The target here is a DUF433 domain-containing protein from Aurantimonadaceae, and the sequence we work with may be only one domain of it. DUF stands for domain of unknown function.

The target sequence: MAIEPKDVMSCDPGVVSGAVVFRGTRVSVDALFDNLADGMSLGDFFECFPTVQPWQVEEALMLAKREIIGAMKVSSDGKALASA

The binder is a 93-residue miniprotein, and it starts out like this: MRYGGKAKAKRDGETYDVKASFDPEEEPVIVTIEIFNKKGELVDVFEVEAPAINKNMSLEELEREARKVVAKVATENGYQAIPLRRLKLVPVN

Here is the predicted structure of the unmutated complex.
């Protein structure tokens, strides 16, 4: 069964001004990726953002993997998908 | 000895400068967190007790605890502290 973004994250105008956050938290998905890209360990991430559950991070990484690989395959085929 | 550190935070697509300061010899230790907009204007201040911080901690331990306090306070108030790893403490005063 494919992972849907709305299963792991939410976007609600009343929560962090509509930022994409991990569902049930006030922690933006940006916070995960930006801190990891800057070299923060996942252990430290969970200490700083304890409302985020490990399964949510796992699912977010799987979604990101799917999108990145998909974008590369579209590029190597020489065409962009109109509705991707 | 009072320490200060800097971080960034985001809210509504805007980036803010964050200054955190505290003296680990105080009892209780209070972390003061100041949020500045791009114009350098102070837009929020938070003062939070940080009982895990004490005078016997190494600089690295103080930085680790400060990052946790900044992340918690920012998140609770609609900010996202990014990147936290760049928060380094220097003496102030």
């Amino acid at each position: 069964m494919a992972i849907e973004p709305k299963d792991v994250m939410s976007c609600d105008p009343g929560v962090v001004s509509g930022a994409v956050v991990f569902r049930g938290t006030r922690v933006s998905v940006d916070a995960l990726f930006d801190n990891l890209a800057d070299g923060m360990s996942l252990g430290d991430f969970f200490e700083c953002f304890p409302t985020v559950q490990p399964w949510q991070v796992e699912e977010a990484l799987m979604l990101a993997k799917r999108e990145i690989i998909g974008a590369m395959k579209v590029s190597s085929d020489g065409k962009a998908l109109a509705s991707a | 000895m009072r320490y200060g550190g800097k971080a960034k935070a985001k809210r509504d697509g805007e980036t803010y400068d964050v200054k955190a300061s505290f003296d680990p010899e105080e009892e209780p230790v209070i972390v003061t967190i100041e949020i500045f907009n791009k114009k350098g204007e102070l837009v929020d201040v938070f003062e939070v007790e940080a009982p895990a911080i004490n005078k016997n901690m190494s600089l690295e331990e103080l930085e680790r605890e400060a990052r946790k306090v900044v992340a918690k306070v920012a998140t609770e108030n609609g900010y996202q502290a990014i990147p936290l790893r760049r928060l380094k403490l220097v003496p102030v005063n």

The site on the target mixes helix and loop. Its helices offer a run of acids, Asp30, Asp34, Asp38, Asp44 and Glu47, with Ala31, Asn35 and Cys48 among them. Its loops add Val16, Ser17, Ala19, Arg26, Val27, Ser28, Gly39, Met40 and Phe49. So the site is largely negative, with greasy patches in between.

The starting binder meets it with three pieces. On strand 1, Lys10 pairs with the target's Asp34, and nearby Asp12 hydrogen-bonds to Ser17. On helix 1, Arg64 bridges Asp44 and Glu47, while Lys68, Ala71 and Thr75 lie against Glu47, Cys48, Phe49 and Arg26. Then a loop, residues 80 to 86, runs along Ser28, Asn35, Asp38 and Met40.

Everything I describe is computed: the structures are models, and a structure prediction model's interface score, not a bench assay, decides how each design is judged.

The first design makes two replacements in the binder, aspartate 12 to glycine and proline 83 to arginine. Asp12 holds Ser17 through a hydrogen bond, and Pro83 rests on Asp38. This design is more likely to bind, by the model, and becomes the current lead. Gly12 has no steady contact, but Arg83 stays on Asp38 and its backbone bonds to Asn35, while Lys10 now also bridges Asp30. A positive side chain probably suits this acidic stretch, though the two replacements aren't separated.

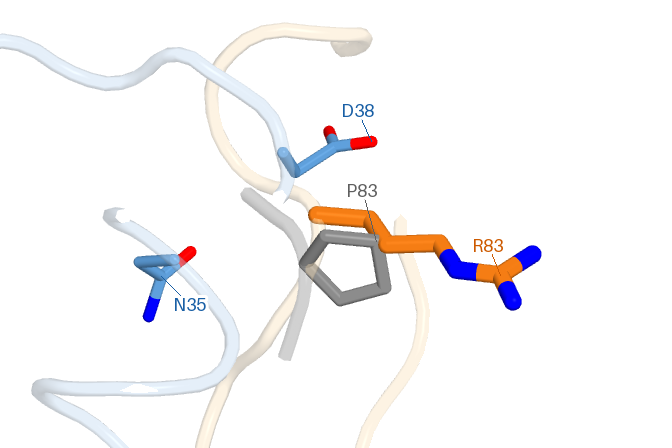
Proline 83 to arginine near target residues Asn35 and Asp38, with the old side chain in gray, the new one in orange and the target in blue. Here and below, any dashes link polar atoms that lie close in one sampled model; the text counts only contacts that most of the models share.

Next, glutamine 80 to tyrosine comes with alanine 81 to glutamate. In the lead, Gln80 sits on the target's Ser28, and Ala81 bonds to Asn35 through its backbone. The pair is predicted to be strongly deleterious, so the lead stays. Tyr80 reaches Val16 and Ala19 as well as Ser28, but Glu81 lands close to Asp30 and Asp34, and Lys10 loses its bridges to both. Repulsion between like charges is a likely part of the cost.

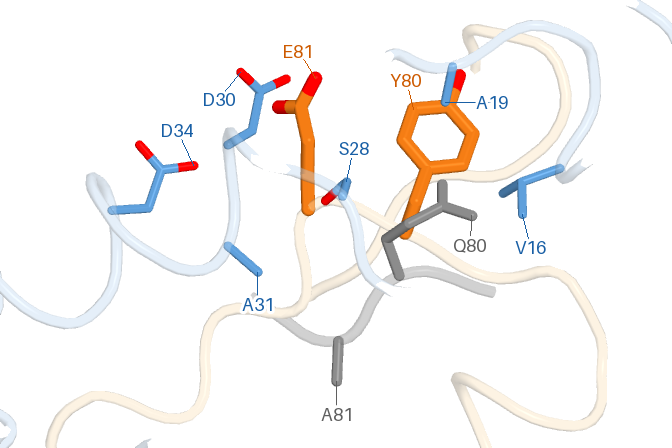
Glutamine 80 to tyrosine and alanine 81 to glutamate, near target residues Val16, Ala19, Ser28, Asp30, Ala31 and Asp34.

The same loop changes again: glutamine 80 to glutamate, and arginine 85 to lysine. Gln80 still rests on Ser28; Arg85 bonds to the backbone of Gly39 and covers Met40. Together they are predicted to strengthen binding, and this is the new current lead. Glu80 touches Val16 and hydrogen-bonds to Ser28, despite sitting near the like-charged Asp30. Lys85 keeps only its packing on Gly39. The new bond to Ser28 may outweigh the repulsion.

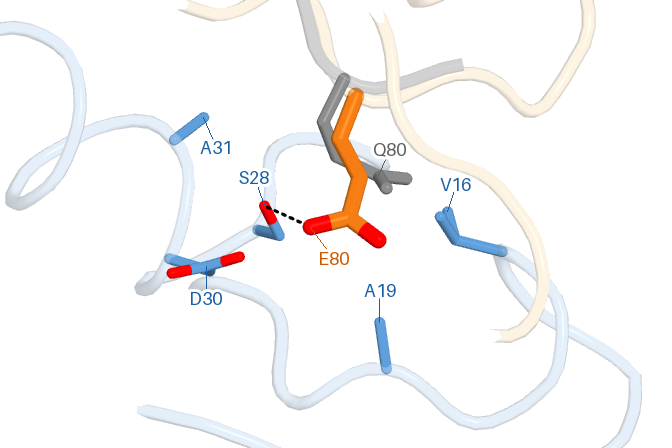
Glutamine 80 to glutamate, near target residues Val16, Ala19, Ser28, Asp30 and Ala31.

Now two replacements away from the interface, serine 21 to glutamate on strand 2 and lysine 38 to glutamate in a loop. Neither old residue has a steady contact with the target. The design is predicted to be neutral, and the lead is unchanged. The new glutamates don't touch the target either, which fits the lack of effect.

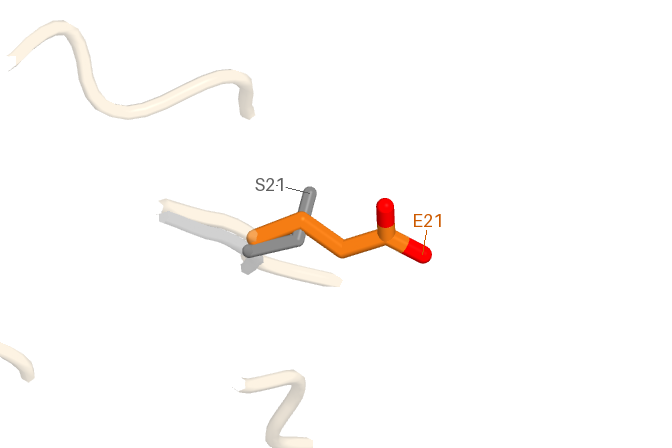
Serine 21 to glutamate, with no target residue close enough to be drawn.

On strand 1, alanine 7 goes to leucine and alanine 9 to valine. Both alanines flank the part of the strand that carries Lys10, but neither touches the target. The pair is expected to enhance affinity, and it becomes the current lead. Leu7 and Val9 make no target contact themselves. Elsewhere, Ile82 gains a backbone-to-backbone bond with Asn35, and Lys85 now bonds to the backbone of Gly39. Larger nonpolar side chains may steady the binder itself, but the contacts don't prove it.

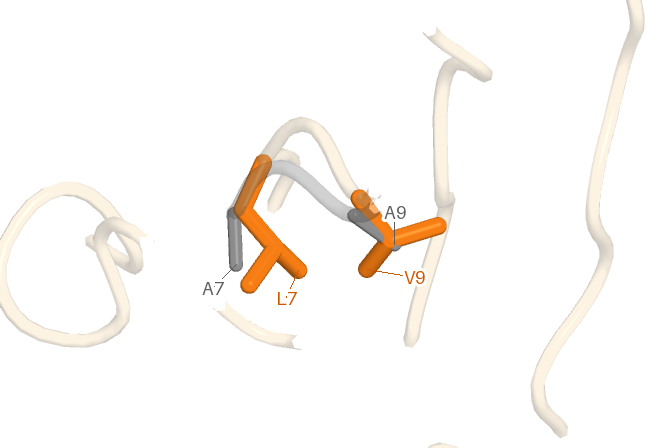
Alanine 7 to leucine and alanine 9 to valine, with no target residue close enough to be drawn.

From that lead, alanine 71 goes to valine and glutamate 80 to tyrosine. Ala71 lies on Cys48 and Phe49; Glu80 holds Ser28. Here we see a large predicted loss, and the lead stands. Val71 keeps both contacts. Tyr80 spreads over Ser28, Asp30, Ala31 and Asp34 and bonds to Asp34, yet the bond to Ser28 goes, and so does Thr75's backbone bond to Arg26. More contact at position 80 evidently isn't enough, and the contacts don't say which replacement costs more.

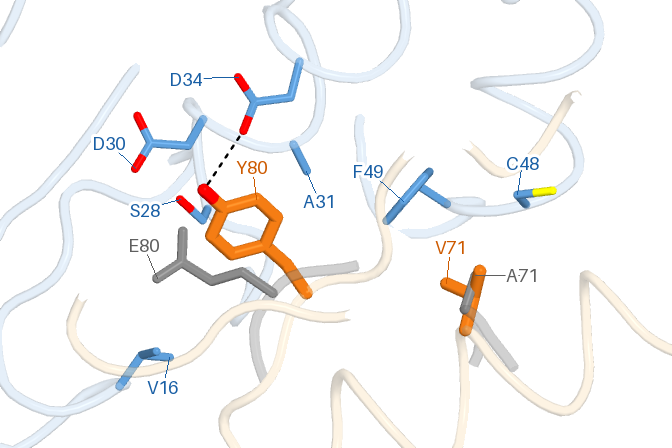
Glutamate 80 to tyrosine and alanine 71 to valine, near target residues Val16, Ser28, Asp30, Ala31, Asp34, Cys48 and Phe49.

Another design pairs arginine 67 to isoleucine with glutamate 80 to proline. Arg67 only grazes Cys48, while Glu80 bonds to Ser28 and touches Val16. The model expects this to reduce affinity sharply; the lead is kept. Ile67 grazes Cys48 just as before, but Pro80 has no steady contact, and Lys10 lets go of Asp30. Proline's side chain can't hydrogen-bond to Ser28, which may explain part of the loss.

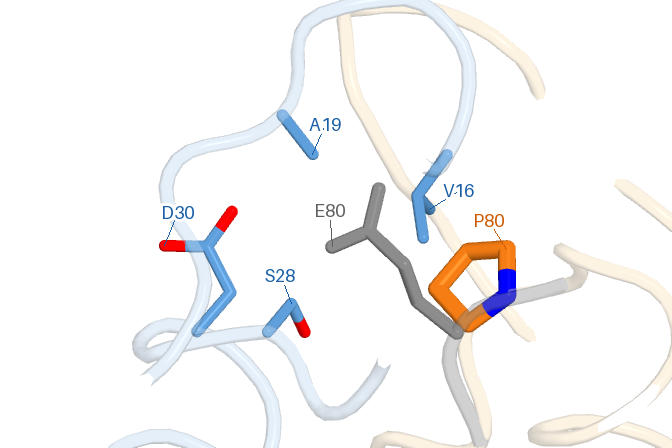
Glutamate 80 to proline, near target residues Val16, Ala19, Ser28 and Asp30.

Histidine then appears twice, replacing arginine 64 and glutamate 80. Arg64 bridges Asp44 and Glu47, and Glu80 is the residue on Ser28. By the model, this design is far less likely to bind, and it isn't carried forward. His64 still touches both acids and bonds to Glu47, and His80 keeps its bond to Ser28, but Lys10 loses Asp30. Histidine is often uncharged near neutral pH, so it probably answers those acids less well than arginine.

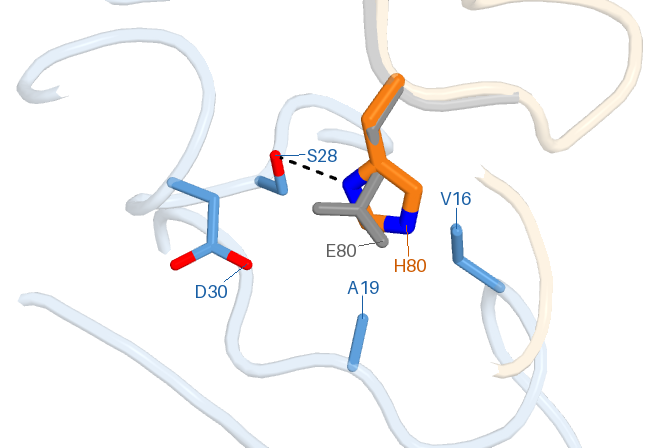
Glutamate 80 to histidine, near target residues Val16, Ala19, Ser28 and Asp30.

In the next design, glutamate 76 becomes valine and leucine 84 becomes tyrosine. Glu76 has only a slight contact with Arg26. Leu84 is buried deeper in the site, covering Met40, Cys48 and Phe49 while its backbone bonds to Asn35. The pair is predicted to weaken binding greatly, and the lead remains. The model no longer places the complex with confidence, so there are no new contacts to read, and no reason to draw from them.

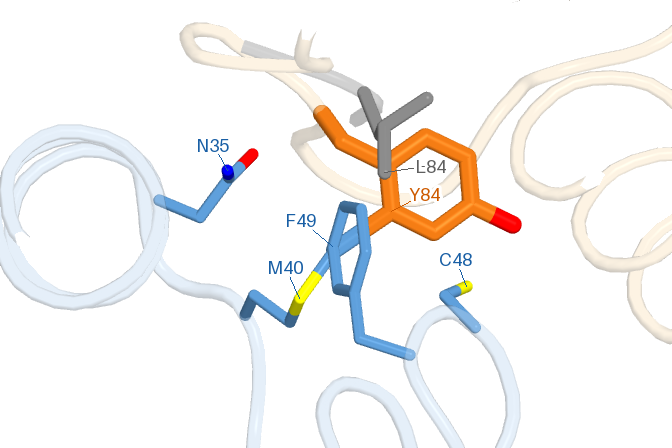
Leucine 84 to tyrosine, near target residues Asn35, Met40, Cys48 and Phe49.

Glutamate 80 to methionine now joins lysine 85 to tryptophan. Glu80 bonds to Ser28, and Lys85 bonds to the backbone of Gly39 while covering Met40. This is strongly deleterious by prediction, and the lead holds. Met80 packs against Ser28, Asp30 and Ala31, and Trp85 stays on Gly39 and Met40. What disappears is both side-chain hydrogen bonds, along with Ile82's backbone bond to Asn35. Added greasy surface probably doesn't repay those polar losses.

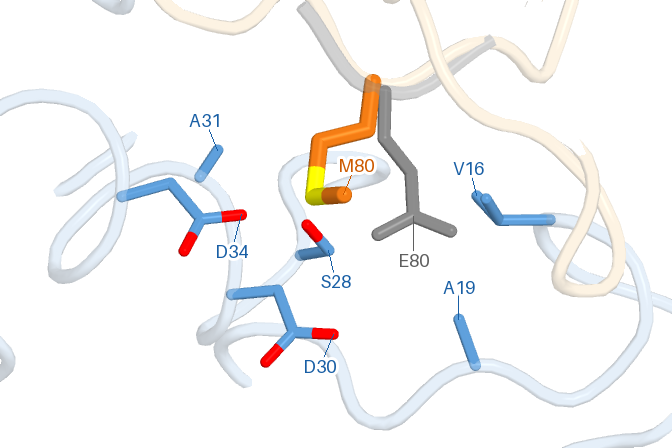
Glutamate 80 to methionine, near target residues Val16, Ala19, Ser28, Asp30, Ala31 and Asp34.

Aspartate 17 to glutamate comes with leucine 84 to alanine. The binder's Asp17, on strand 2, touches nothing on the target; Leu84 fills the patch of Met40, Cys48 and Phe49. A large predicted loss follows, and the lead stays put. Ala84 keeps its backbone bond to Asn35 but drops all three packing contacts, and Glu17 still touches nothing. Alanine is likely too small to cover this greasy patch.

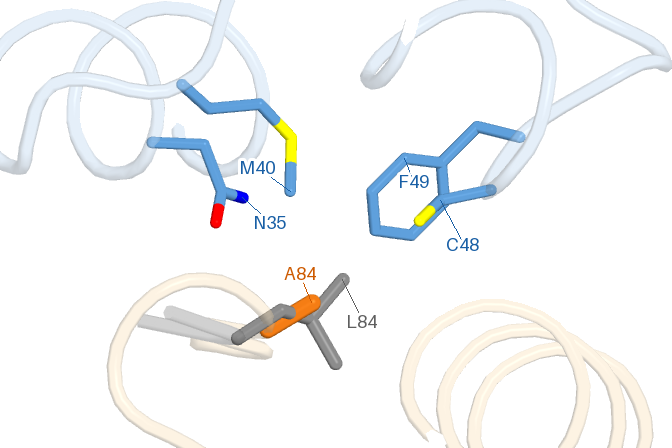
Leucine 84 to alanine, near target residues Asn35, Met40, Cys48 and Phe49.

Two earlier positions return to older chemistry: glycine 12 to aspartate, and glutamate 80 to glutamine. Gly12 merely grazes Ser17, while Glu80 bonds to Ser28 and touches Val16. The design is expected to reduce affinity, and the lead is retained. Asp12 regains its bond to Ser17, but Gln80 only packs on Ser28, and Lys10 loses Asp30. The missing bond to Ser28 is one plausible cause.

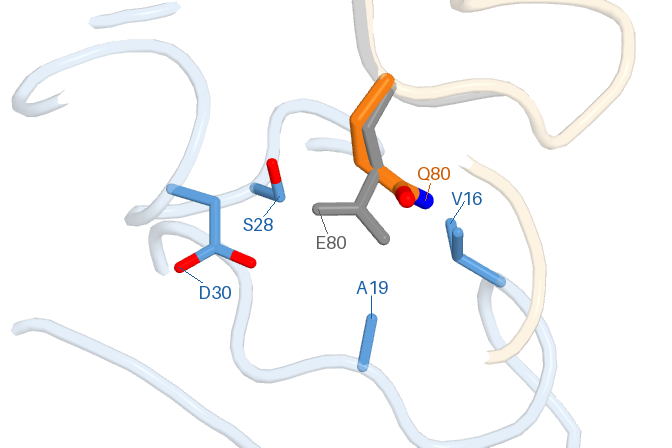
Glutamate 80 to glutamine, near target residues Val16, Ala19, Ser28 and Asp30.

Next come arginine 11 to lysine and lysine 85 to glutamine. Arg11 skims Ser17; Lys85 bonds to the backbone of Gly39 and packs on Met40. The model calls this pair neutral, so nothing is carried forward. Lys11 skims Ser17 as before, and Gln85 packs on Asp38 and Met40 without the bond to Gly39. A flexible polar side chain that still covers Met40 seems to serve about as well.

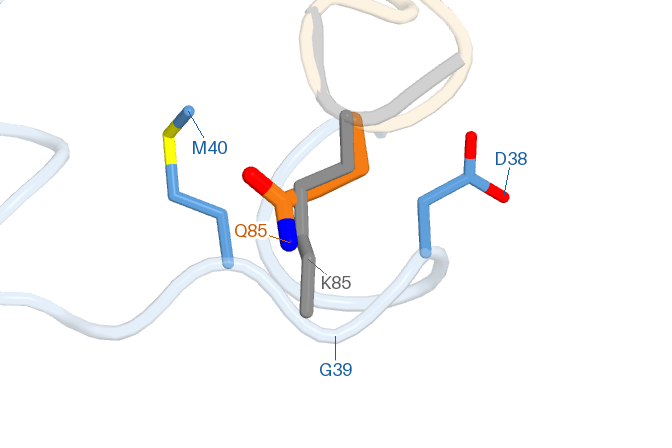
Lysine 85 to glutamine, near target residues Asp38, Gly39 and Met40.

Lysine 72 to glutamate is combined with arginine 83 to lysine. Lys72 lies at the edge, just reaching Cys48, and Arg83 rests on Asp38 while its backbone bonds to Asn35. Predicted binding is essentially level, and the lead doesn't change. Lys83 repeats both of Arg83's contacts, and Glu72 remains at the edge. Either positive side chain probably suits Asp38.

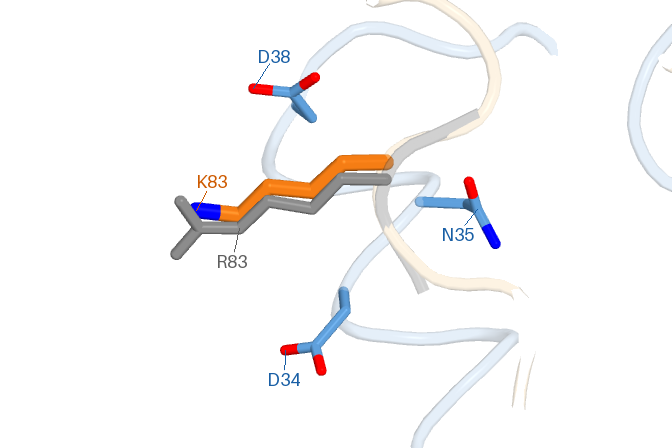
Arginine 83 to lysine, near target residues Asp34, Asn35 and Asp38.

Arginine 83 to lysine appears again, now with threonine 75 to aspartate. Thr75 packs on Arg26 and Val27, and its backbone bonds to Arg26. This time the design is much less likely to bind, by the model, and it is set aside. Asp75 keeps the backbone bond but trades its packing for Phe49, while Lys83 sits as before. Since that lysine was just part of a neutral pair, Asp75 is the likelier culprit; a charge against Phe49 is a poor match.

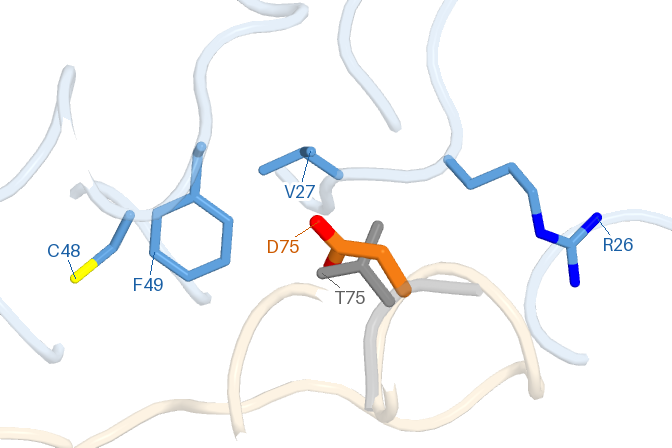
Threonine 75 to aspartate, near target residues Arg26, Val27, Cys48 and Phe49.

On helix 1, arginine 64 goes to tyrosine and arginine 67 to valine. Arg64 bridges Asp44 and Glu47; Arg67 has only its light touch on Cys48. The prediction is a steep loss of affinity, and the lead survives. Tyr64 bonds to Asp44 but no longer reaches Glu47, and both Lys10's bridge and Glu80's hold on Ser28 vanish. Giving up a positive charge beside two acids is a likely reason.

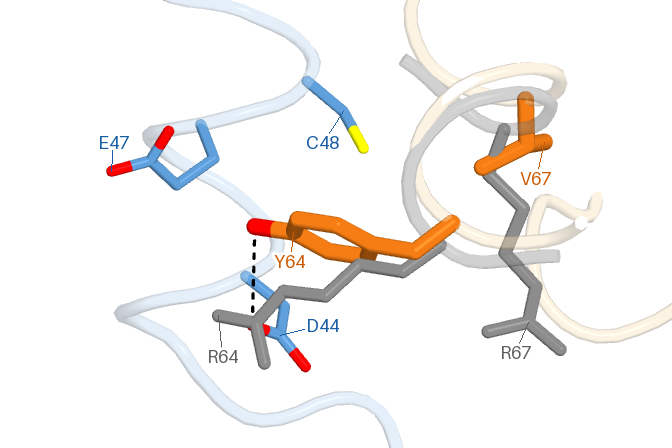
Arginine 64 to tyrosine and arginine 67 to valine, near target residues Asp44, Glu47 and Cys48.

Then lysine 72 to methionine, with threonine 75 to tyrosine. Lys72 is the edge residue by Cys48, and Thr75 is the one on Arg26 and Val27. The pair is predicted to be severely deleterious, leaving the lead in place. Tyr75 gains Thr25 and Thr51 and keeps its older contacts, but Ala81 loses Phe49. The larger side chain may disturb its neighbors, though the contacts don't settle it.

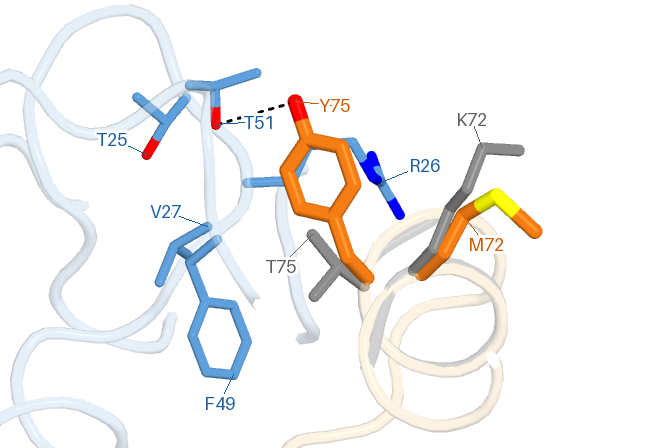
Threonine 75 to tyrosine and lysine 72 to methionine, near target residues Thr25, Arg26, Val27, Phe49 and Thr51.

Glycine 12 to aspartate returns, alongside threonine 75 to glutamate. Gly12 grazes Ser17, and Thr75 packs on Arg26 and Val27. There is a predicted loss, plain but not among the steepest, and the lead is kept. Asp12 packs on Ser17; Glu75 retains all of threonine's contacts and adds a bond to Thr51. On contacts alone this should look good, so they don't explain the result.

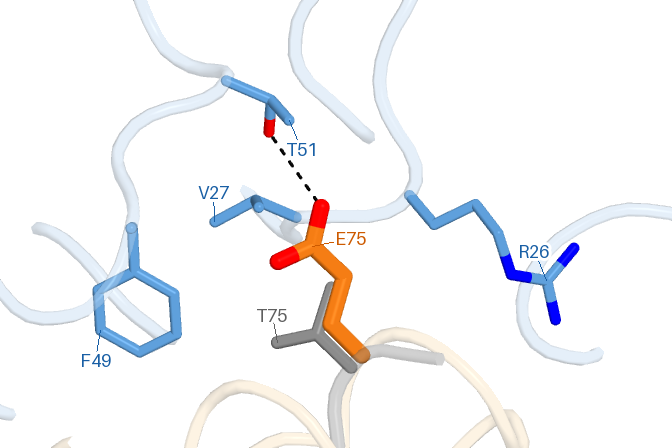
Threonine 75 to glutamate, near target residues Arg26, Val27, Phe49 and Thr51.

Alanine 71 to serine comes with leucine 84 to phenylalanine. Ala71 packs on Cys48 and Phe49, and Leu84 covers those two plus Met40. The design is expected to reduce affinity heavily, and the lead stands. Once more the complex has no reliable placement, so the contacts can't tell us why, or which replacement matters more.

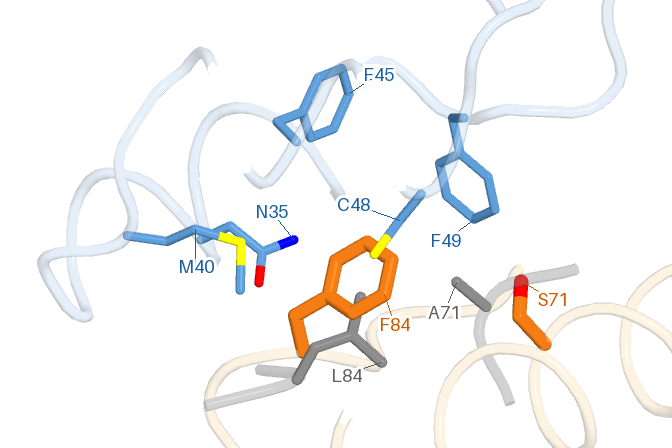
Leucine 84 to phenylalanine and alanine 71 to serine, near target residues Asn35, Met40, Phe45, Cys48 and Phe49.

That leaves the design with Leu7 and Val9 as the overall best, also carrying Gly12, Glu80, Arg83 and Lys85. By the model, it is far more likely to bind than the starting design. Whether it truly binds is unknown.

The final sequence: MRYGGKLKVKRGGETYDVKASFDPEEEPVIVTIEIFNKKGELVDVFEVEAPAINKNMSLEELEREARKVVAKVATENGYEAIRLKRLKLVPVN

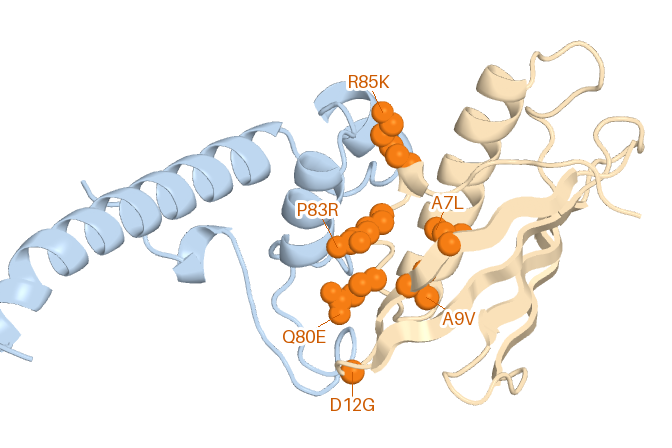
The whole final complex, target in pale blue and binder in pale orange, with side chains that differ from the start shown as orange spheres.

So what does this target want from a binder? The predictions favor positive charge against its acids: Lys10 by Asp30, Arg64 between Asp44 and Glu47, and arginine or lysine at 83 beside Asp38. At 64, histidine and tyrosine both sit in designs with large predicted losses, though never alone.

They also favor leucine at 84, over Met40, Cys48 and Phe49. Alanine, tyrosine and phenylalanine all accompany steep losses there, and alanine's partner replacement touched nothing, which makes that case the clearest. Beside it, small Ala71 is best left alone, although valine and serine were only tried in company.

At 80, glutamate bonded to Ser28 is the favored choice. Tyrosine, proline, histidine, methionine and glutamine all appear in weaker designs, always with a partner. At 75, threonine is preferred over aspartate, glutamate and tyrosine, even where the replacement gains contacts. Position 85 is more forgiving: lysine and glutamine score alike, while tryptophan was seen only in a poor pair.

What to avoid, on these predictions, is negative charge at 81, near Asp30 and Asp34, and the habit of counting contacts as if more were always better. Away from the interface, the gain with Leu7 and Val9 suggests that a binder's own framework can matter too.